Scientist: The site on our target, the bacterial CRISPR-associated endoribonuclease Cas2, mixes greasy side chains, charged groups and exposed backbone. How can a 78-residue minibinder cover the grease while compensating the polar groups for the water they lose?

The target sequence is: MRLIVFFDLPVKTRRDKRNYSEFRRFLLRDGYYPIQFSVYGRACGGLDRTDMHLARLKAHLPPRGSVRCMVVTEKQYASIEVLLGQQRPEEKQCEYEQLTF

The starting binder is: SEDEASVEELVAQLKELVRAIDRIAANKGPEDLSDDERRRIVAMKERMFALVVEILRKLDGANGDGDAAVRVVEVVNN

Here is the predicted structure of the unmutated complex.
């Protein structure tokens, strides 16, 4: 099983920006990886582990904004991973590297 | 097949959205986006979510297995 998290958080006030950074940091620490701008994924293994990560996500929601997720099988994820394989702003490829992936 | 053609159109739309978000976000943090840019990205991400769900359901339907449906969990703060 995998979780795919889409979030849209405010970033206008200093507090908003802190909440954004804290939520992103939580996702990374909990084993999520960036797929696209404000879209993160995580492999969860079986259903028990998936429910545990869902509970942790719900316990760490920011005070304002929208967080949505979907639970997909490994087969379903393999189908969409190829489609979502674009470069993210945070992981822009360095022009000095001429190596492929 | 007709399912493959329909999925192909949805895939093309998803790829266009991914590229459009990339162009707008061009090495920017969320705080560097204008209000217009943020609204456009929000709308595109909402459409991406819907497209992913639709694509996966069509692929599962093409295989004839209905118990592999995508589980959507919405968690919204006001």
């Amino acid at each position: 099983m995998r979780l795919i998290v889409f979030f849209d958080l405010p970033v206008k006030t200093r507090r908003d920006k802190r909440n954004y950074s804290e939520f992103r940091r939580f996702l990374l620490r909990d084993g999520y990886y960036p797929i696209q701008f404000s879209v993160y994924g995580r492999a969860c293994g079986g259903l028990d582990r998936t429910d545990m990560h869902l509970a942790r996500l719900k316990a760490h929601l920011p005070p304002r904004g929208s967080v949505r997720c979907m639970v997909v099988t490994e087969k379903q994820y393999a189908s969409i991973e190829v489609l979502l394989g674009q470069q993210r702003p945070e992981e822009k490829q360095c022009e000095y590297e001429q190596l492929t992936f | 097949s007709e399912d493959e053609a329909s999925v192909e159109e949805l895939v093309a739309q998803l790829k266009e959205l991914v590229r459009a978000i990339d162009r707008i976000a061009a090495n920017k943090g969320p705080e560097d986006l204008s209000d217009d840019e943020r609204r456009r990205i929000v709308a595109m991400k909402e459409r991406m979510f819907a497209l992913v769900v639709e694509i996966l359901r069509k692929l599962d339907g093409a295989n004839g297995d209905g118990d592999a449906a995508v589980r959507v969990v919405e968690v919204v703060n006001n």

Colleague: We can follow replacements in the binder, comparing each trial with the parent, the best design so far. All structures and binding effects here are computed predictions, with no experimental measurements behind them.

Scientist: Start with Ala25Asp/Asp60Glu. Ala25, in the binder's first helix, rests against target Phe37, and Asp60, in its second, hydrogen-bonds to target Gln76. Is binding up, down or flat?

Colleague: Down, in the prediction. Asp25 still meets target Phe37, while Glu60 loses the hydrogen bond. Either a carboxylate against an aromatic ring or the missing bond could be responsible.

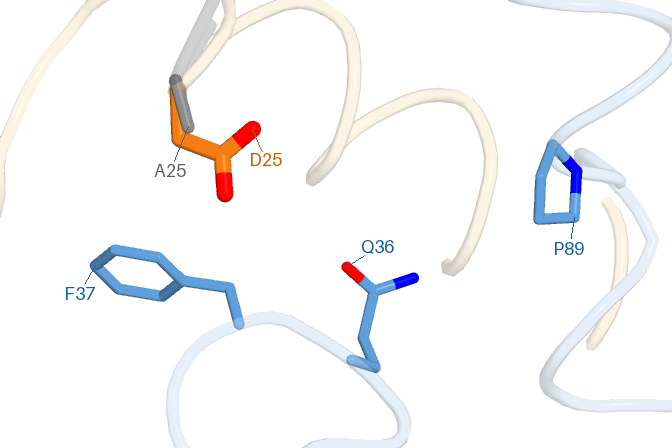
Ala25Asp near target Gln36, Phe37 and Pro89, with the old side chain gray, the new one orange and target residues blue. Throughout, dashed lines are the polar contacts of just the one model drawn; the description keeps to bonds found in a majority of the models.

Scientist: In the first helix, Asp22 only grazes target Gln36, Gln86 and Gln87. On the binder's strand, Val75 lies against target Lys58 and Leu61. Is Asp22Asn/Val75Leu affinity-enhancing, affinity-reducing or neutral?

Colleague: Affinity-enhancing, as modelled, so it becomes the parent. Asn22 hydrogen-bonds to target Gln36 and contacts Gln87. Leu75 keeps its backbone pairing with target Val67 and adds packing against target Leu57 and Val67. The amide's bond and the longer hydrophobic side chain may both help.

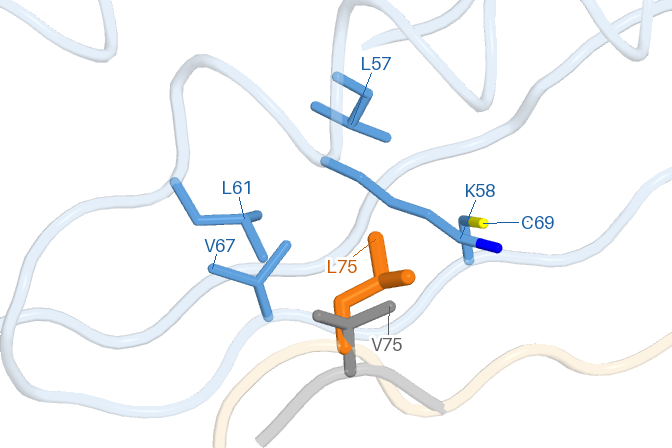
Val75Leu among target Leu57, Lys58, Leu61, Val67 and Cys69.

Scientist: Binder loop residue Gly29 brushes target Phe37, while Phe49, in the second helix, nestles among target Phe6, Arg68, Cys69 and Met70. With Gly29Phe/Phe49Tyr, is binding tightened or loosened?

Colleague: Loosened, by the look of the prediction. Phe29 finds little to touch. Tyr49 keeps most of the packing and hydrogen-bonds to the backbone of target Cys69, and binder Glu46 gains a salt bridge to target Arg68. These contacts don't explain the decline.

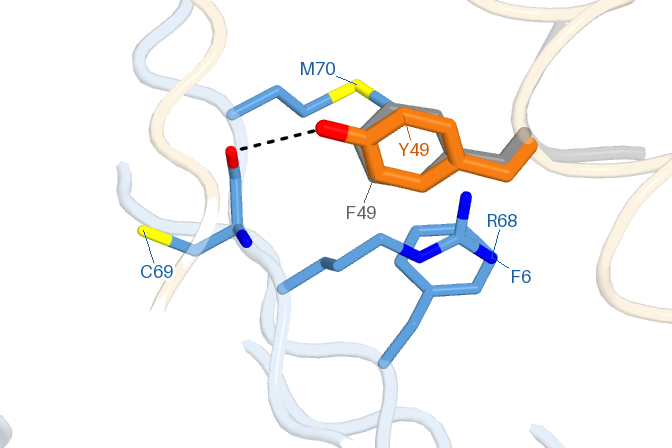
Phe49Tyr beside target Phe6, Arg68, Cys69 and Met70.

Scientist: Asn77, at the end of the binder's strand, pairs backbone to backbone with target Gly65. If we make Asn77Glu, do we lose affinity?

Colleague: No, predicted affinity is about the same, and the parent stays. Glu77 only skims target Gly65, so that pairing seems dispensable in this parent.

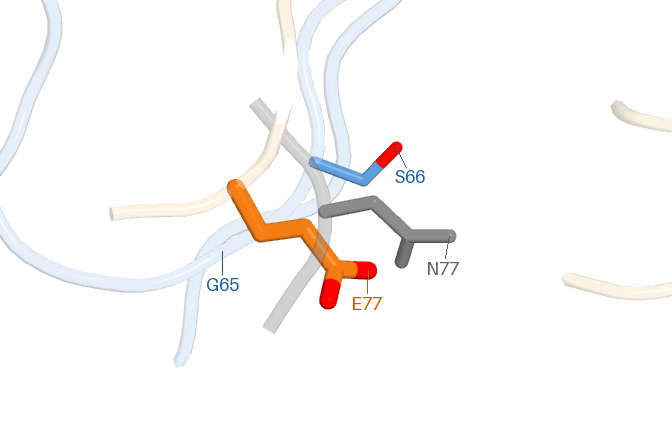
Asn77Glu beside target Gly65 and Ser66.

Scientist: Phe49Tyr/Val52Leu changes the ring beside target Phe6 and Met70 again, along with a second-helix valine that also touches Met70. Is the target held more firmly than by the parent?

Colleague: No, less firmly, as computed. Leu52 contacts target Met70 and Ile80, and Tyr49 no longer packs against target Cys69. Binder Lys15 and Ala68 lose their contacts with target Leu83 and Gln76, respectively. The bulkier pair may shift the binder's seating.

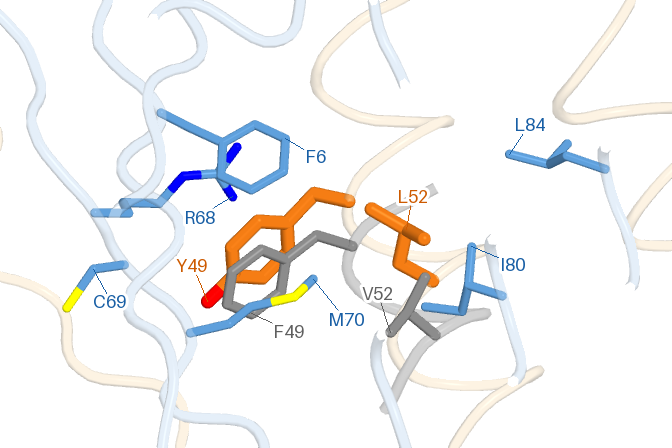
Phe49Tyr/Val52Leu with target Phe6, Arg68, Cys69, Met70, Ile80 and Leu84.

Scientist: Glu74, on the binder's strand, leans on target Arg68. Up, down or flat after Glu74Lys?

Colleague: Flat, by prediction, so we keep the parent. Lys74 hardly reaches target Val67 or Arg68. Tolerance of a charge reversal suggests that this side chain contributes little.

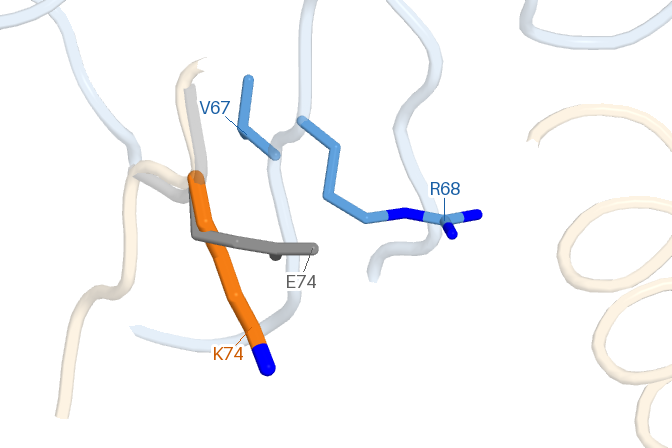
Glu74Lys near target Val67 and Arg68.

Scientist: Further along, binder Val76 touches target Leu61 and Val67 and pairs with the latter's backbone. How would you classify Val76Arg?

Colleague: As predicted to enhance affinity, and it is carried forward. Arg76 keeps those contacts and hydrogen-bonds to the backbone of target Pro62. Binder Asn78 gains a bond to the backbone of target Gly65, and binder Leu14 meets target Leu84. Arginine's hydrocarbon stem probably preserves the packing while its tip reaches a carbonyl.

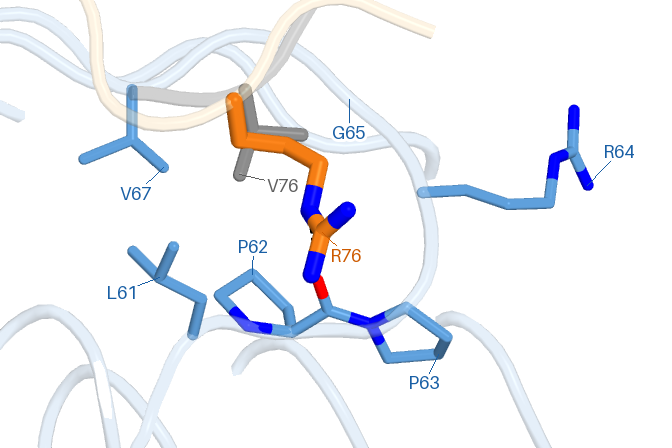
Val76Arg alongside target Leu61, Pro62, Gly65 and Val67.

Scientist: Binder Val52 sits against target Met70 and Ile80. Arg71, on the binder's strand, pairs with target Val71 and forms a salt bridge with target Asp51. Does Val52Ala/Arg71Leu tighten or loosen binding?

Colleague: It is predicted to loosen it greatly, and no reliable bound arrangement emerges. Reduced hydrophobic packing and loss of the salt bridge are both plausible causes.

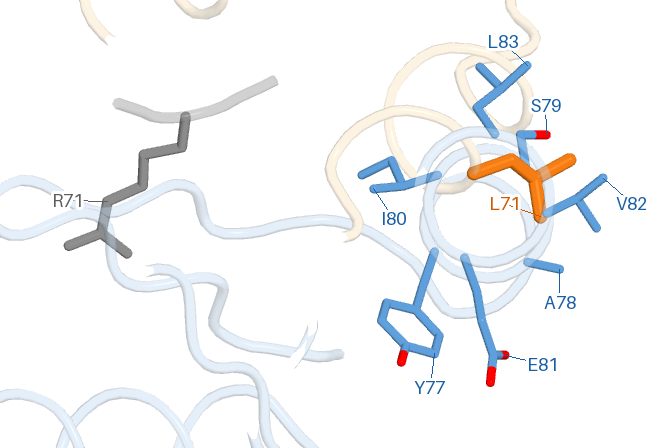
Arg71Leu, with the variant overlaid on the parent's pose, near target Tyr77, Ile80, Glu81 and Leu83.

Scientist: Binder loop residue Asn27 has no lasting contact, and Val42, in the second helix, touches target Asp8. Do we lose affinity with Asn27Gly/Val42Ala?

Colleague: Yes, computed affinity falls. Ala42 scarcely reaches target Asp8, and binder Lys45 loses its salt bridge to that aspartate and its bond to the backbone of target Phe37. Valine may support this polar network, though glycine could also loosen the loop.

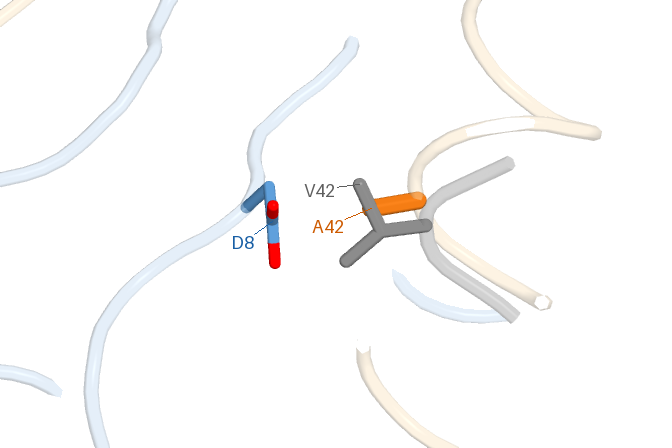
Val42Ala beside target Asp8.

Scientist: Val18, in the first helix, contacts target Leu84, and binder Arg76 engages target Leu61, Pro62 and Val67. I'm curious whether Val18Met/Arg76Leu grips more firmly than the parent.

Colleague: No, far less firmly in the prediction, with no trustworthy placement to inspect. Leucine cannot make arginine's side-chain hydrogen bond, and methionine might crowd the helix contact, but their effects can't be separated.

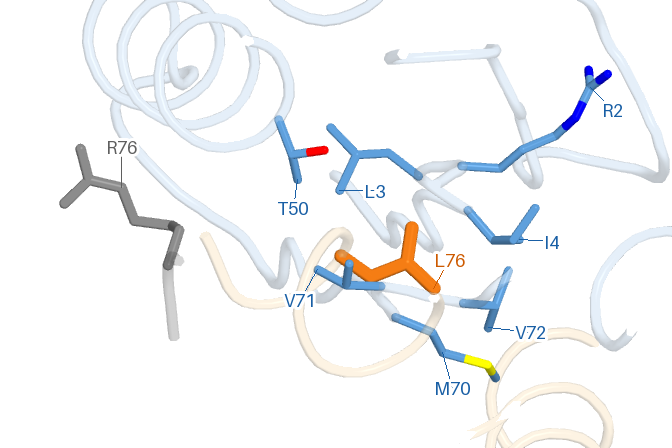
Arg76Leu, with the variant overlaid on the parent's pose, near target Ile4, Thr50, Met70 and Val71.

Scientist: Lys28, in the binder's loop, just brushes target Phe37. Is binding up, down or flat with Lys28Arg?

Colleague: Flat, as modelled, so it isn't adopted. Arg28 is equally peripheral, although binder Lys45 gains contact with target Phe37. Exchanging positive residues at the rim probably changes little.

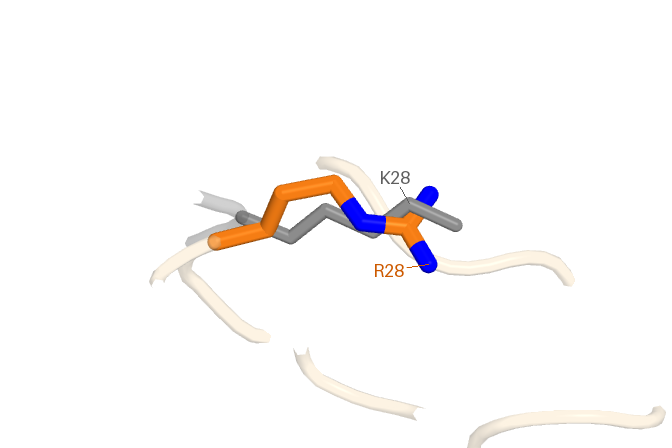
Lys28Arg, with no target residue close enough to be drawn.

Scientist: Val70, just before the binder's strand, rests on target Met70, while binder Asn77 now only grazes target Gly65. Classify Val70Asp/Asn77Glu.

Colleague: Strongly affinity-reducing, by prediction. Asp70 has no stable partner, and Glu77 remains marginal. Binder Asn78 loses bonds to the backbone of target Pro63 and Gly65, and binder Phe49 loses target Cys69. A carboxylate is probably a poor substitute for valine against methionine, though either replacement could contribute.

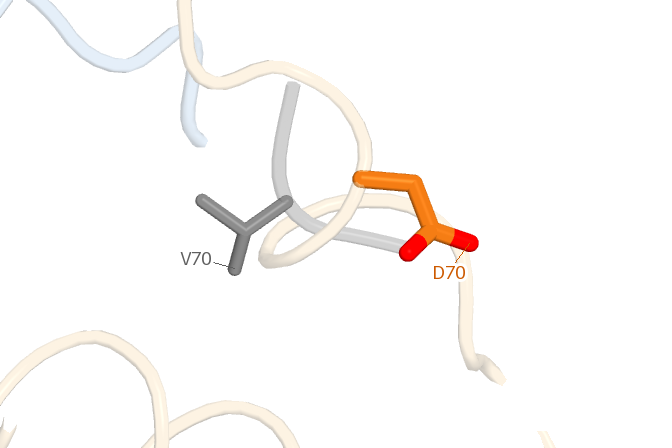
Val70Asp, with the parent overlaid on the new pose and no target residue close enough to be drawn.

Scientist: And Asn77Glu alone in this parent, starting from that faint contact with target Gly65: tightened or loosened?

Colleague: Loosened, the prediction suggests. Glu77 contacts target Pro63, but binder Asn78 loses the same bonds again. Its bond to target Gly65 appears with Val76Arg, which may explain why the earlier parent tolerates this replacement. The steeper fall in the paired trial suggests that Val70Asp adds harm of its own.

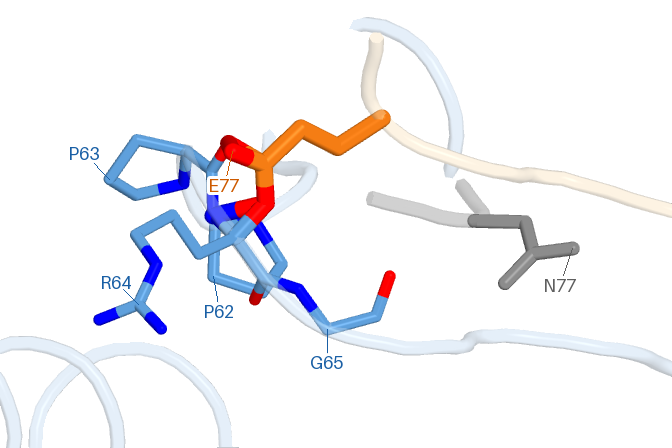
Asn77Glu, with the parent overlaid on the new pose, near target Pro62, Pro63, Arg64 and Gly65.

Scientist: In the binder's second helix, Leu59 skims target Ser79 and Asp60 hydrogen-bonds to target Gln76. Does Leu59Tyr/Asp60Glu cost affinity?

Colleague: No, affinity is expected to hold, and the parent is unchanged. Tyr59 stays peripheral and Glu60 loses the bond. That hints at Ala25Asp as the problem in the first trial, without isolating it.

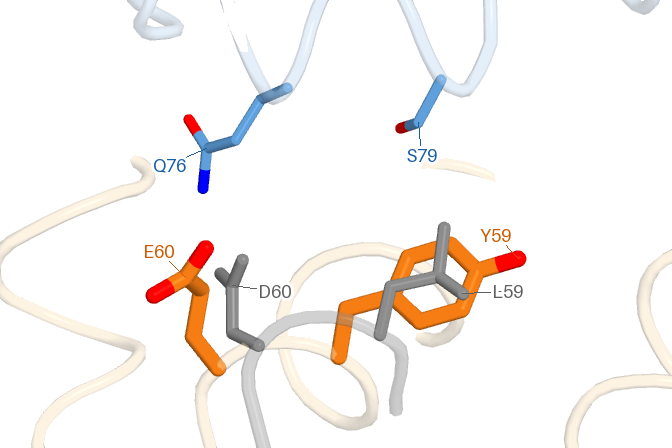
Leu59Tyr/Asp60Glu near target Gln76 and Ser79.

Scientist: Binder loop residue Glu31 lies against target Lys17. Does Glu31Gly leave the target bound more firmly?

Colleague: No, about as firmly, as computed, so Glu31 stays. Gly31 gives up that contact and only brushes target Val11. The glutamate's contact is presumably worth little.

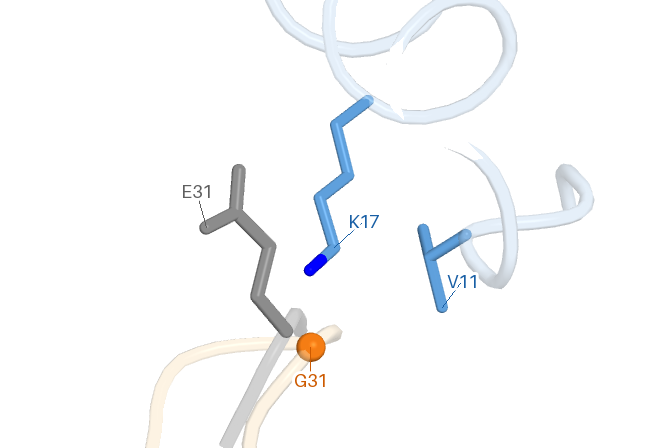
Glu31Gly near target Val11 and Lys17.

Scientist: Met48, in the second helix, touches target Phe6, Gln36 and Leu84. Binder Leu75 sits among target Leu57, Lys58, Leu61 and Val67. Up, down or flat after Met48Gln/Leu75Gly?

Colleague: Sharply down, in the prediction. Gln48 keeps target Phe6 and hydrogen-bonds to target Gln36 but loses Leu84, while Gly75 retains only backbone pairing. Binder Lys45 also loses its bonds to target Phe7 and Asp8. Lost hydrophobic burial and a floppier strand are likely contributors.

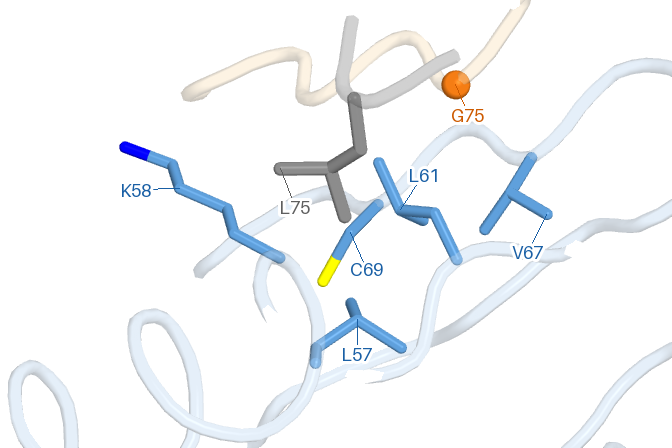
Leu75Gly among target Leu57, Lys58, Leu61, Val67 and Cys69.

Scientist: Asp35, in the second helix, has no persistent partner, and binder Phe49 contacts target Phe6, Arg68, Cys69 and Met70. Is Asp35Thr/Phe49Gly enhancing, reducing or neutral?

Colleague: Reducing, with a large predicted loss of affinity. Thr35 just reaches target Lys12, and Gly49 hardly meets target Phe6 and Met70. Removing the ring probably leaves a cavity, although the trial doesn't isolate that change.

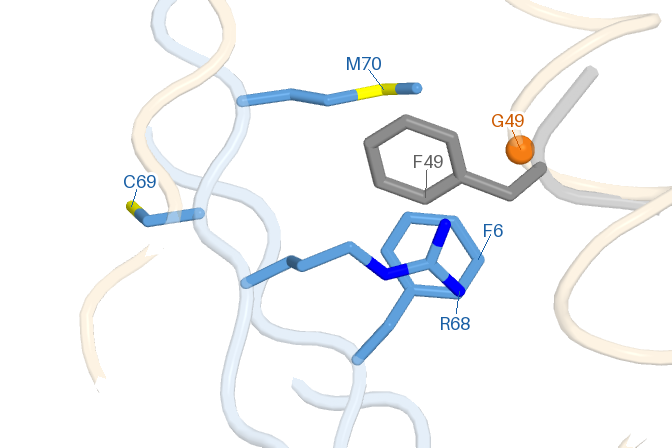
Phe49Gly beside target Phe6, Arg68, Cys69 and Met70.

Scientist: Val73, on the binder's strand, lies against target Cys69 and pairs with its backbone. With Val73Glu, is binding tightened or loosened?

Colleague: Seemingly neither, as modelled, so the parent stands. Glu73 keeps the pairing and trades the packing for a salt bridge to target Lys58, while binder Leu14 loses target Leu84. Gain and loss may cancel.

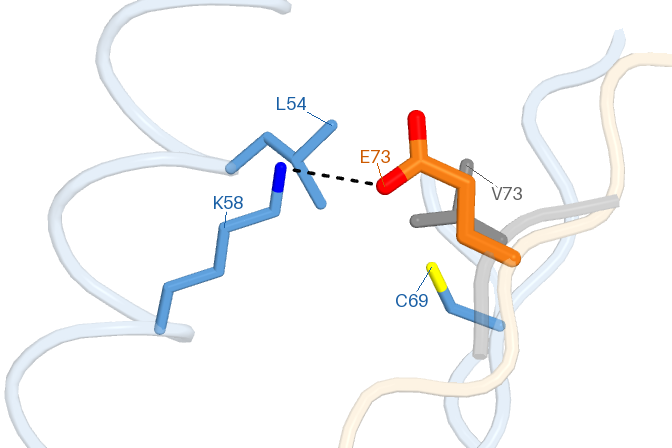
Val73Glu near target Leu54, Lys58 and Cys69.

Scientist: Which design comes out best overall?

Colleague: The one carrying Asp22Asn/Val75Leu/Val76Arg. It is predicted to bind better than the start, with a confidently modelled interface.

Its sequence is: SEDEASVEELVAQLKELVRAINRIAANKGPEDLSDDERRRIVAMKERMFALVVEILRKLDGANGDGDAAVRVVELRNN

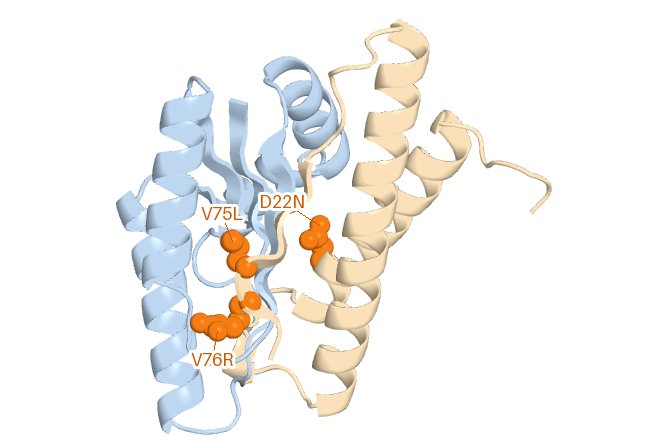
The whole final complex, with the target pale blue, the binder pale orange and the Asp22Asn/Val75Leu/Val76Arg side chains as orange spheres.

Scientist: So what does this target want from a binder?

Colleague: The predictions favor a strand that pairs with the backbone of target Val67, Cys69 and Val71. Along it, they favor leucine at 75 against the patch around target Leu57 and Leu61, and arginine at 76 to combine packing with a bond to the target's backbone. Arg76 is the only gain shown by itself, since Leu75 arrives with Asn22, the amide facing target Gln36.

They also favor keeping the binder's hydrophobic Met48, Phe49, Val52 and Val70 over target Phe6 and Met70, and its positive Lys45 and Arg71 opposite target Asp8 and Asp51. That advice rests on contacts and paired replacements, so the individual shares are uncertain. Binder positions 28, 31, 59, 60, 73 and 74 look more forgiving.

The predictions argue against shrinking the binder's packing residues, enlarging 49 and 52 together, or putting carboxylates against target Phe37 and Met70. With Arg76 present, they also disfavor glutamate at binder position 77, where a seemingly marginal residue can disturb its neighbour's hydrogen bonds.